# Reading an Interface: A Binder for an eL8/eL30/eS12/Gadd45 Domain

The target is a ribosomal protein eL8/eL30/eS12/Gadd45 domain-containing protein from Bacillota.

Target sequence: MGLARKAGRLKVGAAACRQALARGEARLVVLACDGSDRTQRTFQELAARAGVPVLCPAGKKQLGHRLGCDEVAVTVITDPSLARAVRQTAPGAGASKTRG

Starting binder: SNVEEEVEAIFERLKEKLAALQKAWREADDPEAGYERLIEGAAKAAAEVQAKLNEIWRKGGSDRRWFVFIRINPKDGRIEVTLLPVPVPD

In silico complex, binder last:
Amino acid sequence: MGLARKAGRLKVGAAACRQALARGEARLVVLACDGSDRTQRTFQELAARAGVPVLCPAGKKQLGHRLGCDEVAVTVITDPSLARAVRQTAPGAGASKTRG
Amino acid sequence: SNVEEEVEAIFERLKEKLAALQKAWREADDPEAGYERLIEGAAKAAAEVQAKLNEIWRKGGSDRRWFVFIRINPKDGRIEVTLLPVPVPD
């Protein structure tokens, strides 16, 4: 899965993902289908509050493999254009731009 | 209400996009590359729909916020999509 290449930035693990959601940097939350119930509920709630969609596309090993790690329970795709919306108003901030 | 009808229409279009992505994956010559494209397409569709839902809420068209949740079964490519109401944050 080319998550990092799609968004240009990726956060991995609960702490980094919480921070990205809290900072308004998150564009998509990716949850492992076989992660703990606690992790899934926590990040579904955080994503919902932040207005960020959730995708459960694979298990922890598959997500880890696609990211160069052993296992990944949660990751967040960030969009530097969202975090840097003030840099340019149109999504042409030198990035793949779905906007901002 | 008009807002509920608009949200329903958005949800139906999302389901159509996801069905097309699932079909493209089933027809792909390379299952791994096909699955990667399915995930990327689903992520893009989810982001687009979520942006529309956020704008409806921001404009004051609804006192409910909706969020998109998509689960994909990697064994058979079945897609479950849910549109959930979220209480307005403080």

Every structure and outcome here is computed: predicted interfaces, not measured affinities, decide which mutant counts as better or worse.

## Strand 1 against the target's strand

Take E40M + R65L + I70K + R71E. In the binder, E40 on helix 2 has no steady contact. R65, in the loop before strand 1, hydrogen-bonds to the backbone of the target's R49. On strand 1, I70 pairs backbone to backbone with the target's V54 and C56 and rests on its L55, while R71 lies against C56. Would you expect these changes to loosen this binder's predicted hold on the target?

Result: Yes, it loosens by a wide margin in the prediction, and the starting design remains the current lead. The model finds no reliable pose, so there are no new contacts to read. One plausible strain is I70K, which puts a charge where an oily side chain met L55.

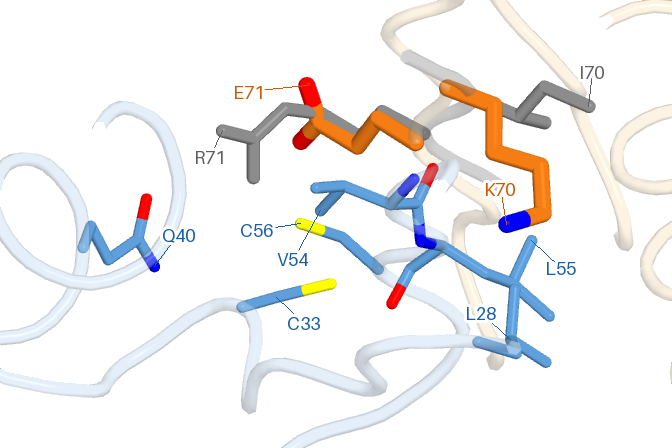
I70K and R71E near the target's L28, C33, Q40, V54, L55 and C56, with the old side chains gray, the new ones orange and the target's residues blue. Each close-up shows one of several predicted models, with close polar atoms joined by dashes; some don't hold up in repeat predictions, and the text doesn't count them.

Now E36I + E40H + Q50N + F67W. The binder's E36, on helix 2, forms a salt bridge with the target's R66. Further along that helix, Q50 lies against G51, V52 and P53. F67, at the start of strand 1, covers A48 and V54; E40 is still without a steady partner. Would one anticipate this mutant to bind the target less well than the current lead?

Result: Yes, much weaker binding is predicted, and the lead stands. The mutant cannot be placed with any confidence. E36I removes the negative charge that faced R66, which may contribute, though four changes arrive together.

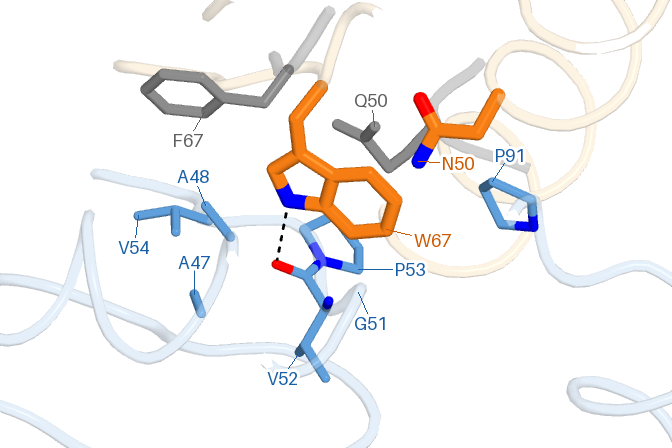
F67W and Q50N beside the target's A47, A48, G51, V52, P53, V54 and P91.

Consider a gentler-looking set: Y35I + R65K + I70V + V86L. The binder's Y35, on helix 2, hydrogen-bonds to the backbone of the target's P57. R65 holds the backbone of R49, I70 pairs with V54 and C56, and V86, in a loop near the binder's end, touches A48. How would these changes affect the binder's predicted engagement with the target?

Result: They weaken it severely, and the lead is unchanged. Again the prediction yields no dependable arrangement. Isoleucine has no hydroxyl, so Y35I gives up the side chain's hydrogen bond to P57; that is a likely cost, not a proven cause.

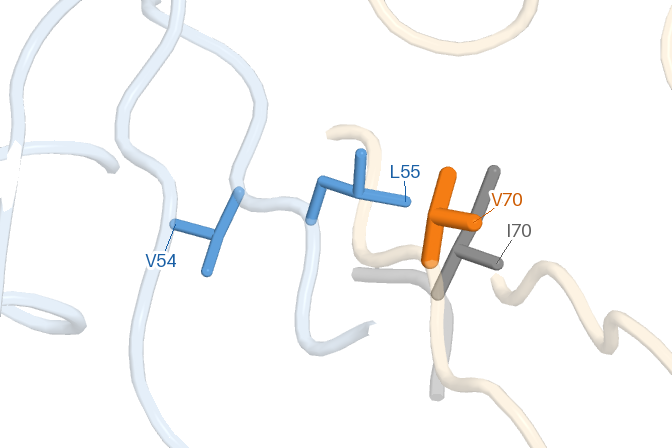
I70V beside the target's V54 and L55.

Two of those changes return in R65K + F67M + I70V + R71K. The starting contacts are the same: R65 to the backbone of the target's R49, F67 over A48 and V54, I70 along V54, L55 and C56, and R71 against C56. Suppose someone swapped in all four. Would that be an upgrade for predicted binding?

Result: No, a downgrade, though a less drastic one, and the lead holds. This time the pose is readable. M67 reaches A47, A48, P53 and V54, while V70 and K71 keep their predecessors' contacts; K65 loses its partner. The binder also shifts, and Y35, E36 and I39 on helix 2 lose their contacts with P57 and R66, while W25 and Y35 pick up others nearby. Those helix losses probably outweigh the methionine's extra reach.

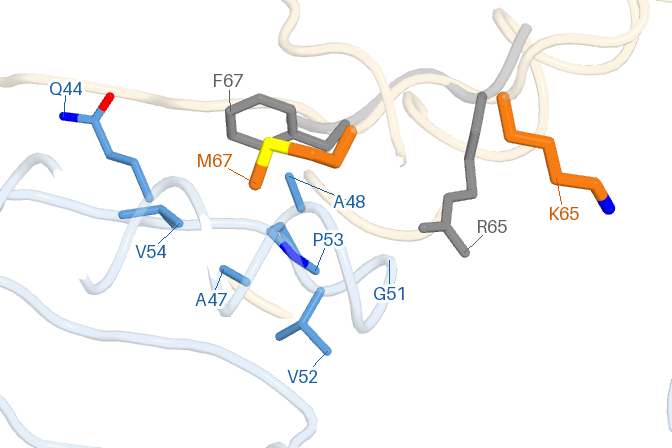
F67M and R65K near the target's Q44, A47, A48, G51, V52, P53 and V54.

## Helix 2 and strand 1 together

Next comes A46L + Q50E + F67H + R71E. A46 and Q50 sit on the binder's helix 2, the first against the target's P53, the second along G51, V52 and P53. On strand 1, F67 covers A48 and V54, and R71 meets C56. Would you expect this combination to loosen the binder's predicted hold?

Result: Yes, it loosens greatly, and the current lead stays put. No trustworthy pose emerges. F67H trades an oily ring for a more polar one against A48 and V54, a poor match on paper, but the other three changes could matter as much.

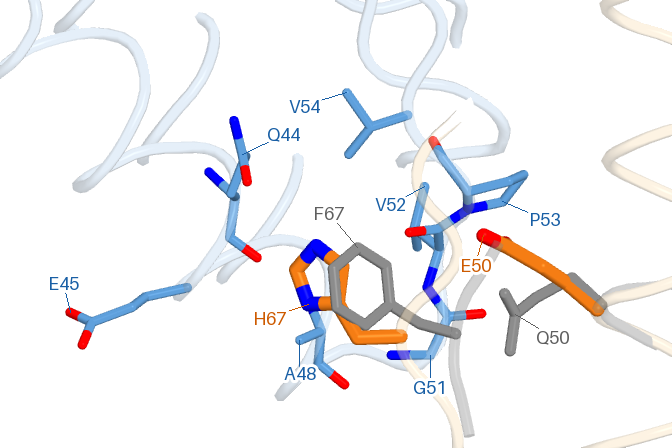
F67H and Q50E near the target's Q44, E45, A48, G51, V52, P53 and V54.

Try I39V + R65S + F69Y + P89H. The binder's I39, on helix 2, rests on the target's P57; R65 hydrogen-bonds to the backbone of R49; F69, mid-strand, covers Q44, V54 and C56; P89, near the chain's end, has no steady contact. Would one anticipate this mutant to bind less well than the current lead?

Result: No; better binding is predicted, and this mutant becomes the current lead, carrying all four changes forward. V39 still rests on P57. S65 loses the bond to R49, and H89 touches nothing steadily. Y69 keeps the old contacts and adds a hydrogen bond to the target's Q40. The pose shifts too, bringing F67 onto Q44 and R71 onto C33. Tyrosine's mix of ring and hydroxyl suits this mixed patch, which may help explain the gain.

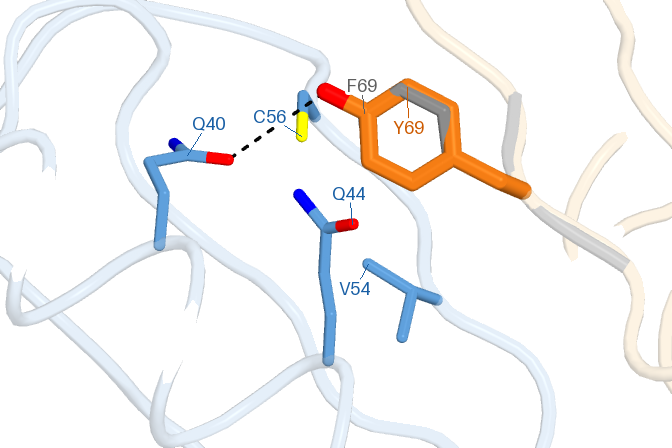
F69Y beside the target's Q40, Q44, V54 and C56.

From this new lead, consider E27R + A43V + I70L + L84F. The binder's E27, on helix 1, is free of the target. A43, on helix 2, lightly brushes L3, L28, L55 and L82; I70 pairs with V54 and C56; L84, on strand 2, grazes Q44. How would these changes alter predicted engagement?

Result: They weaken it drastically, so the lead remains. The model cannot settle the complex. All the substitutions at the interface are oily for oily, so polarity offers no explanation; extra bulk at A43 may crowd a close fit, but nothing here shows it.

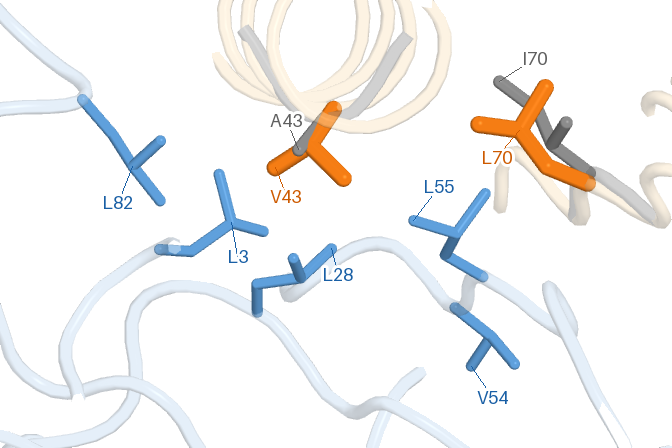
A43V and I70L near the target's L3, L28, V54, L55 and L82.

What about A20K + K23L + Q50R + Y69E? The binder's A20 and K23, on helix 1, have no steady contacts. Q50 lies along the target's G51, V52 and P53, and Y69 hydrogen-bonds to Q40 while covering Q44, V54 and C56. Suppose someone swapped in this set. Would it be an upgrade for predicted binding?

Result: No, a large downgrade, and the lead is kept. There is no confident placement to inspect. Y69E replaces an aromatic ring with a charge beside V54 and C56, a likely penalty, although Q50R changes the interface at the same time.

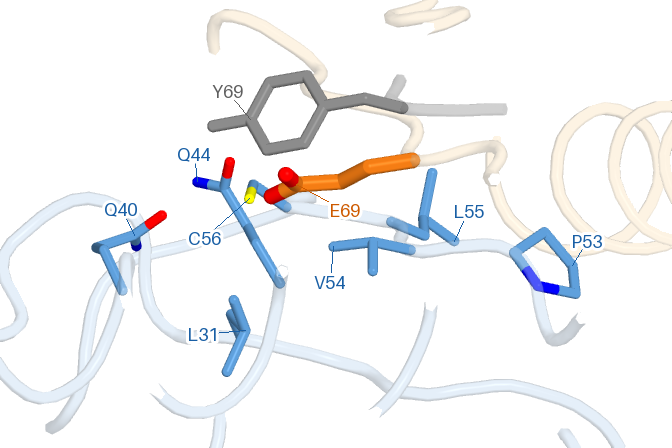
Y69E near the target's L31, Q40, Q44, P53, V54, L55 and C56.

## Along helix 2

Now E27Y + V39N + E40M + A42V. The binder's E27 still has no steady partner. On helix 2, V39 rests on the target's P57, E40 now lies against L3, and A42 makes slight contact with L55. Would you expect these changes to loosen the predicted hold?

Result: Yes, it loosens markedly, and the current lead survives. The predicted pose is too uncertain to interpret. V39N puts a polar side chain against a proline that met an oily one, which plausibly hurts.

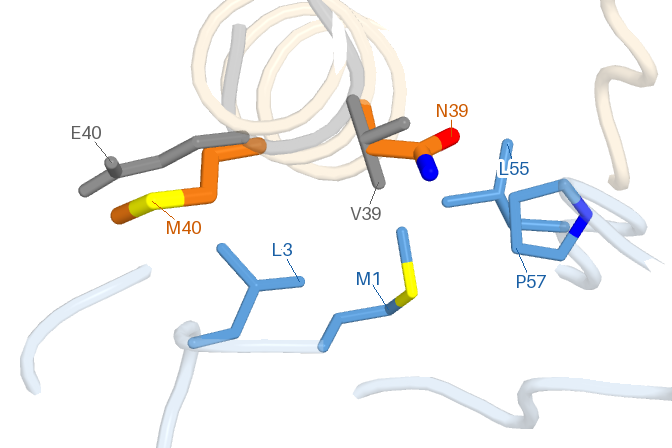
V39N and E40M near the target's M1, L3, L55 and P57.

The same position is tested in V39E + A43V + E48Y + V68L. V39 sits on the target's P57, and A43 lightly meets L3, L28, L55 and L82. E48, also on helix 2, has no steady contact, while V68 on strand 1 pairs its backbone with V54. Would one anticipate weaker binding than the current lead's?

Result: Yes, far weaker binding is predicted, and the lead does not change. No pose can be relied on. A charge at 39 has nothing oily to offer P57, a reasonable suspicion in a set of four.

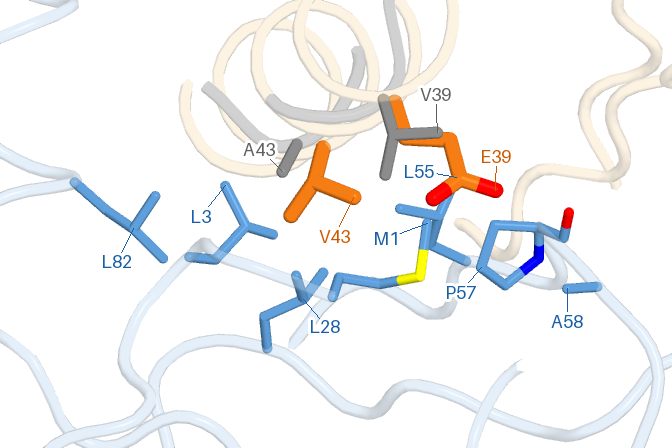
V39E and A43V near the target's M1, L3, L28, L55, P57, A58 and L82.

Consider K17R + E27A + E36D + V68F. K17 and E27, on the binder's helix 1, have no steady contacts. E36 forms its salt bridge with the target's R66, and V68 pairs its backbone with V54. How would this set change predicted engagement?

Result: It weakens engagement, though less severely than the previous mutant, and the lead stays. D36 keeps the salt bridge, as its charge would suggest. F68, however, only grazes V54, and after a shift in pose A46 no longer meets P53. The bulkier side chain may disturb the strand pairing.

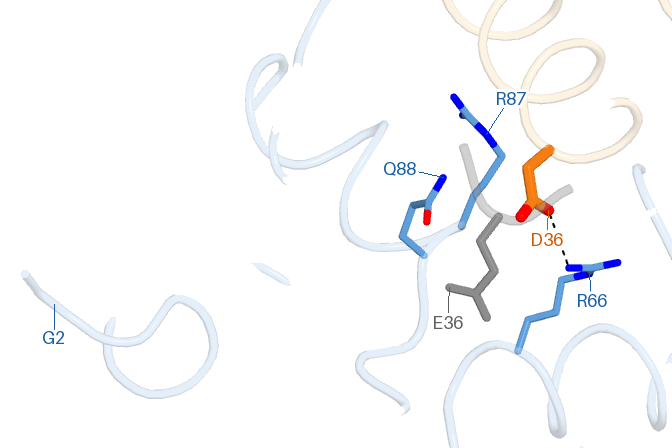
E36D near the target's G2, R66, R87 and Q88.

Next, A20R + A28G + N54D + F67Y. A20 and A28 have no steady contacts. N54, near the far end of the binder's helix 2, hydrogen-bonds to the backbone of the target's G51; F67 covers Q44, A48 and V54. Suppose someone swapped these in. Would that be an upgrade for predicted binding?

Result: No, a downgrade, and the lead holds. Y67 gains a hydrogen bond to Q44 and still covers A48 and V54, yet D54 loses its bond and merely brushes G51. Trading a neutral amide for a charged acid probably spoils that contact, and the gain at 67 does not make up for it.

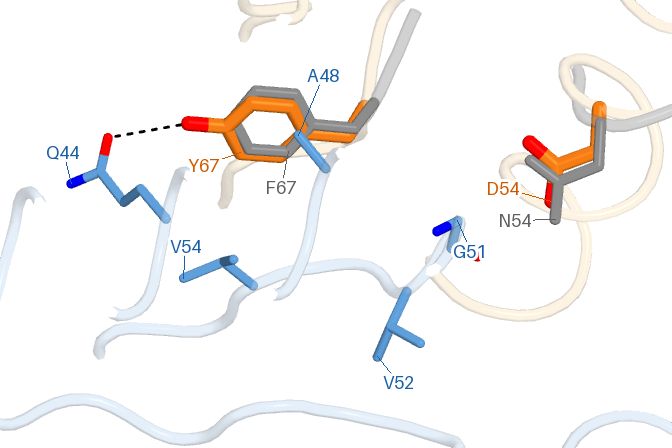
F67Y and N54D near the target's Q44, A48, G51, V52 and V54.

## Where the helix and strand share the work

Here is P31R + E36A + G61R + V68F. The binder's P31, on helix 2, and G61, in a loop, are without steady contacts. E36 pairs with the target's R66, and V68 pairs its backbone with V54. Would you expect this to loosen the predicted hold?

Result: Yes, it loosens heavily, and the lead remains. R31 and R61 find no partners, and A36, without a charge, loses R66. F68 swings onto P53 instead of pairing with V54, as the pose shifts and F67 and Y69 lose contacts with V54 and C56. Phenylalanine's size is a likely source of the disruption.

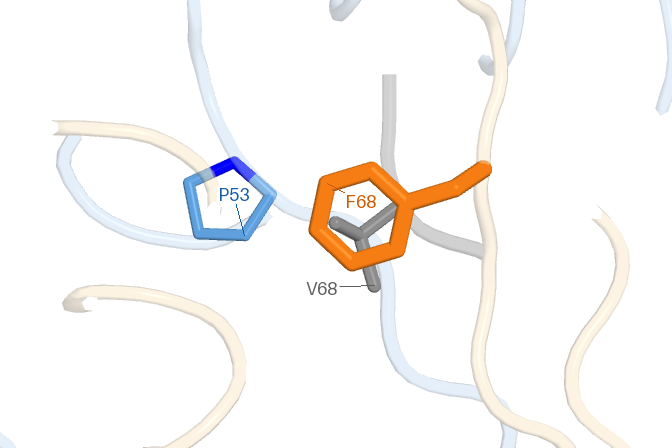
V68F beside the target's P53.

Take L38A + A47V + W57R + I72V. L38 and W57, on the binder's helix 2, have no steady contacts; A47, on the same helix, lightly touches the target's P53 and L82. I72, on strand 1, pairs its backbone with C56 and rests on L55. Would one anticipate weaker binding than the current lead's?

Result: No; better binding is predicted, and this mutant takes over as the current lead with all four changes. V47 settles firmly against L82. V72 keeps its pairing with C56 and now rests on P57. A38 and R57 remain without contacts, and E36 loses its salt bridge with R66. The larger oily side chain at 47 may help, but the set cannot be untangled.

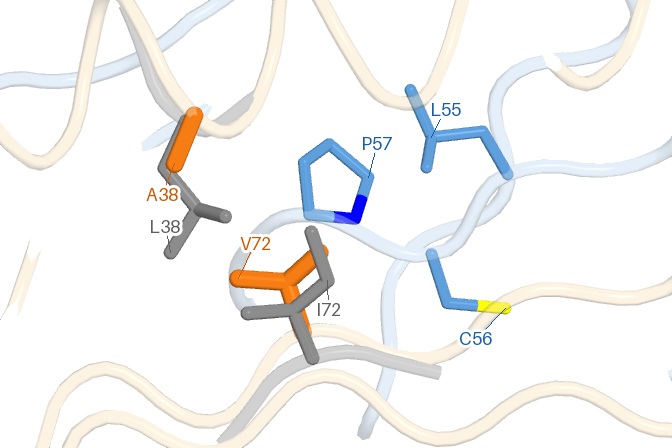
I72V and L38A near the target's L55, C56 and P57.

From this lead, try E32I + E36M + V68K + H89Y. The binder's E32 and H89 have no steady contacts, E36 now only skims the target's R66 and A90, and V68 pairs its backbone with V54. How would the changes affect predicted engagement?

Result: They weaken it profoundly, and the lead is retained. The complex has no dependable predicted pose. E32I and E36M strip two negative charges from a helix near R66 and R87, which may cost some attraction.

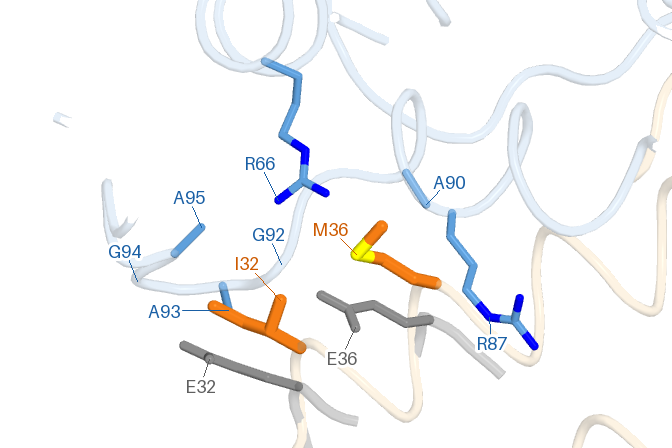
E36M and E32I near the target's R66, R87, A90, G92, A93, G94 and A95.

Last, Y35L + E36L + E40H + P87L. Y35 hydrogen-bonds to the backbone of the target's P57, E36 skims R66 and A90, E40 now forms a salt bridge with R87, and P87, in a loop, lightly touches A48. Suppose someone swapped in all four. Would that be an upgrade for predicted binding?

Result: No, a steep downgrade, so the lead stands. L36 rests on A90 and H40 on V86, but L35 and L87 have no steady contacts. Losing both the bond to P57 and the acid that faced R87 is the likely trouble.

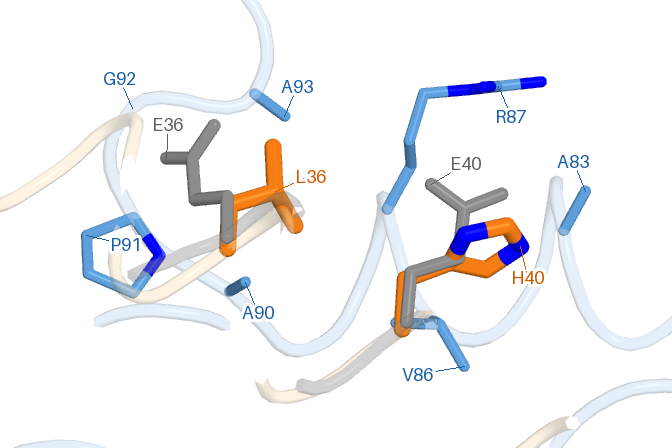
E36L and E40H near the target's A83, V86, R87, A90, P91, G92 and A93.

## The final design

The overall best is the L38A + A47V + W57R + I72V mutant, which also carries I39V + R65S + F69Y + P89H. It is predicted to bind far better than the start.

Final binder: SNVEEEVEAIFERLKEKLAALQKAWREADDPEAGYERAVEGAAKAAVEVQAKLNEIRRKGGSDRSWFVYIRVNPKDGRIEVTLLPVPVHD

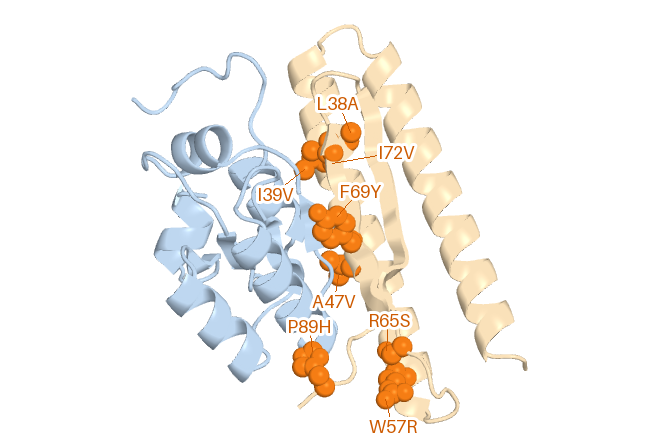
The whole final complex, with the target pale blue, the binder pale orange, and the side chains that differ from the start as orange spheres.

## What this target wants from a binder

The predictions favor a strand that pairs with the target's V54 and C56, braced by a helix over P53, P57 and R87. Because changes always arrive in groups, these lessons describe tendencies, not isolated effects.

On the strand, position 69 favors tyrosine: a ring for V54 and C56, with a hydroxyl in reach of Q40 and Q44. Glutamate there appears only in a failing set. Position 68 favors valine; phenylalanine, leucine and lysine all come with losses. Position 67 favors phenylalanine, since even tyrosine's added hydrogen bond does not rescue its set. Valine serves well at 72. At 70, isoleucine stays, but valine can keep the same contacts, so it is not clearly at fault.

On the helix, position 39 wants a compact oily side chain against P57, not a polar or charged one. Y35 and N54 are worth keeping for their hydrogen bonds to the target's backbone, and E40 for its charge opposite R87. Q50 is best left alone, as asparagine, glutamate and arginine all sit in failing sets. Valine at 47 fits beside L82.

Some contacts look dispensable: the better designs give up R65's bond to R49, and later E36's salt bridge with R66. What to avoid, then, is charge against the oily strand and prolines, bulk at 68, and the loss of the helix's few well-placed polar groups.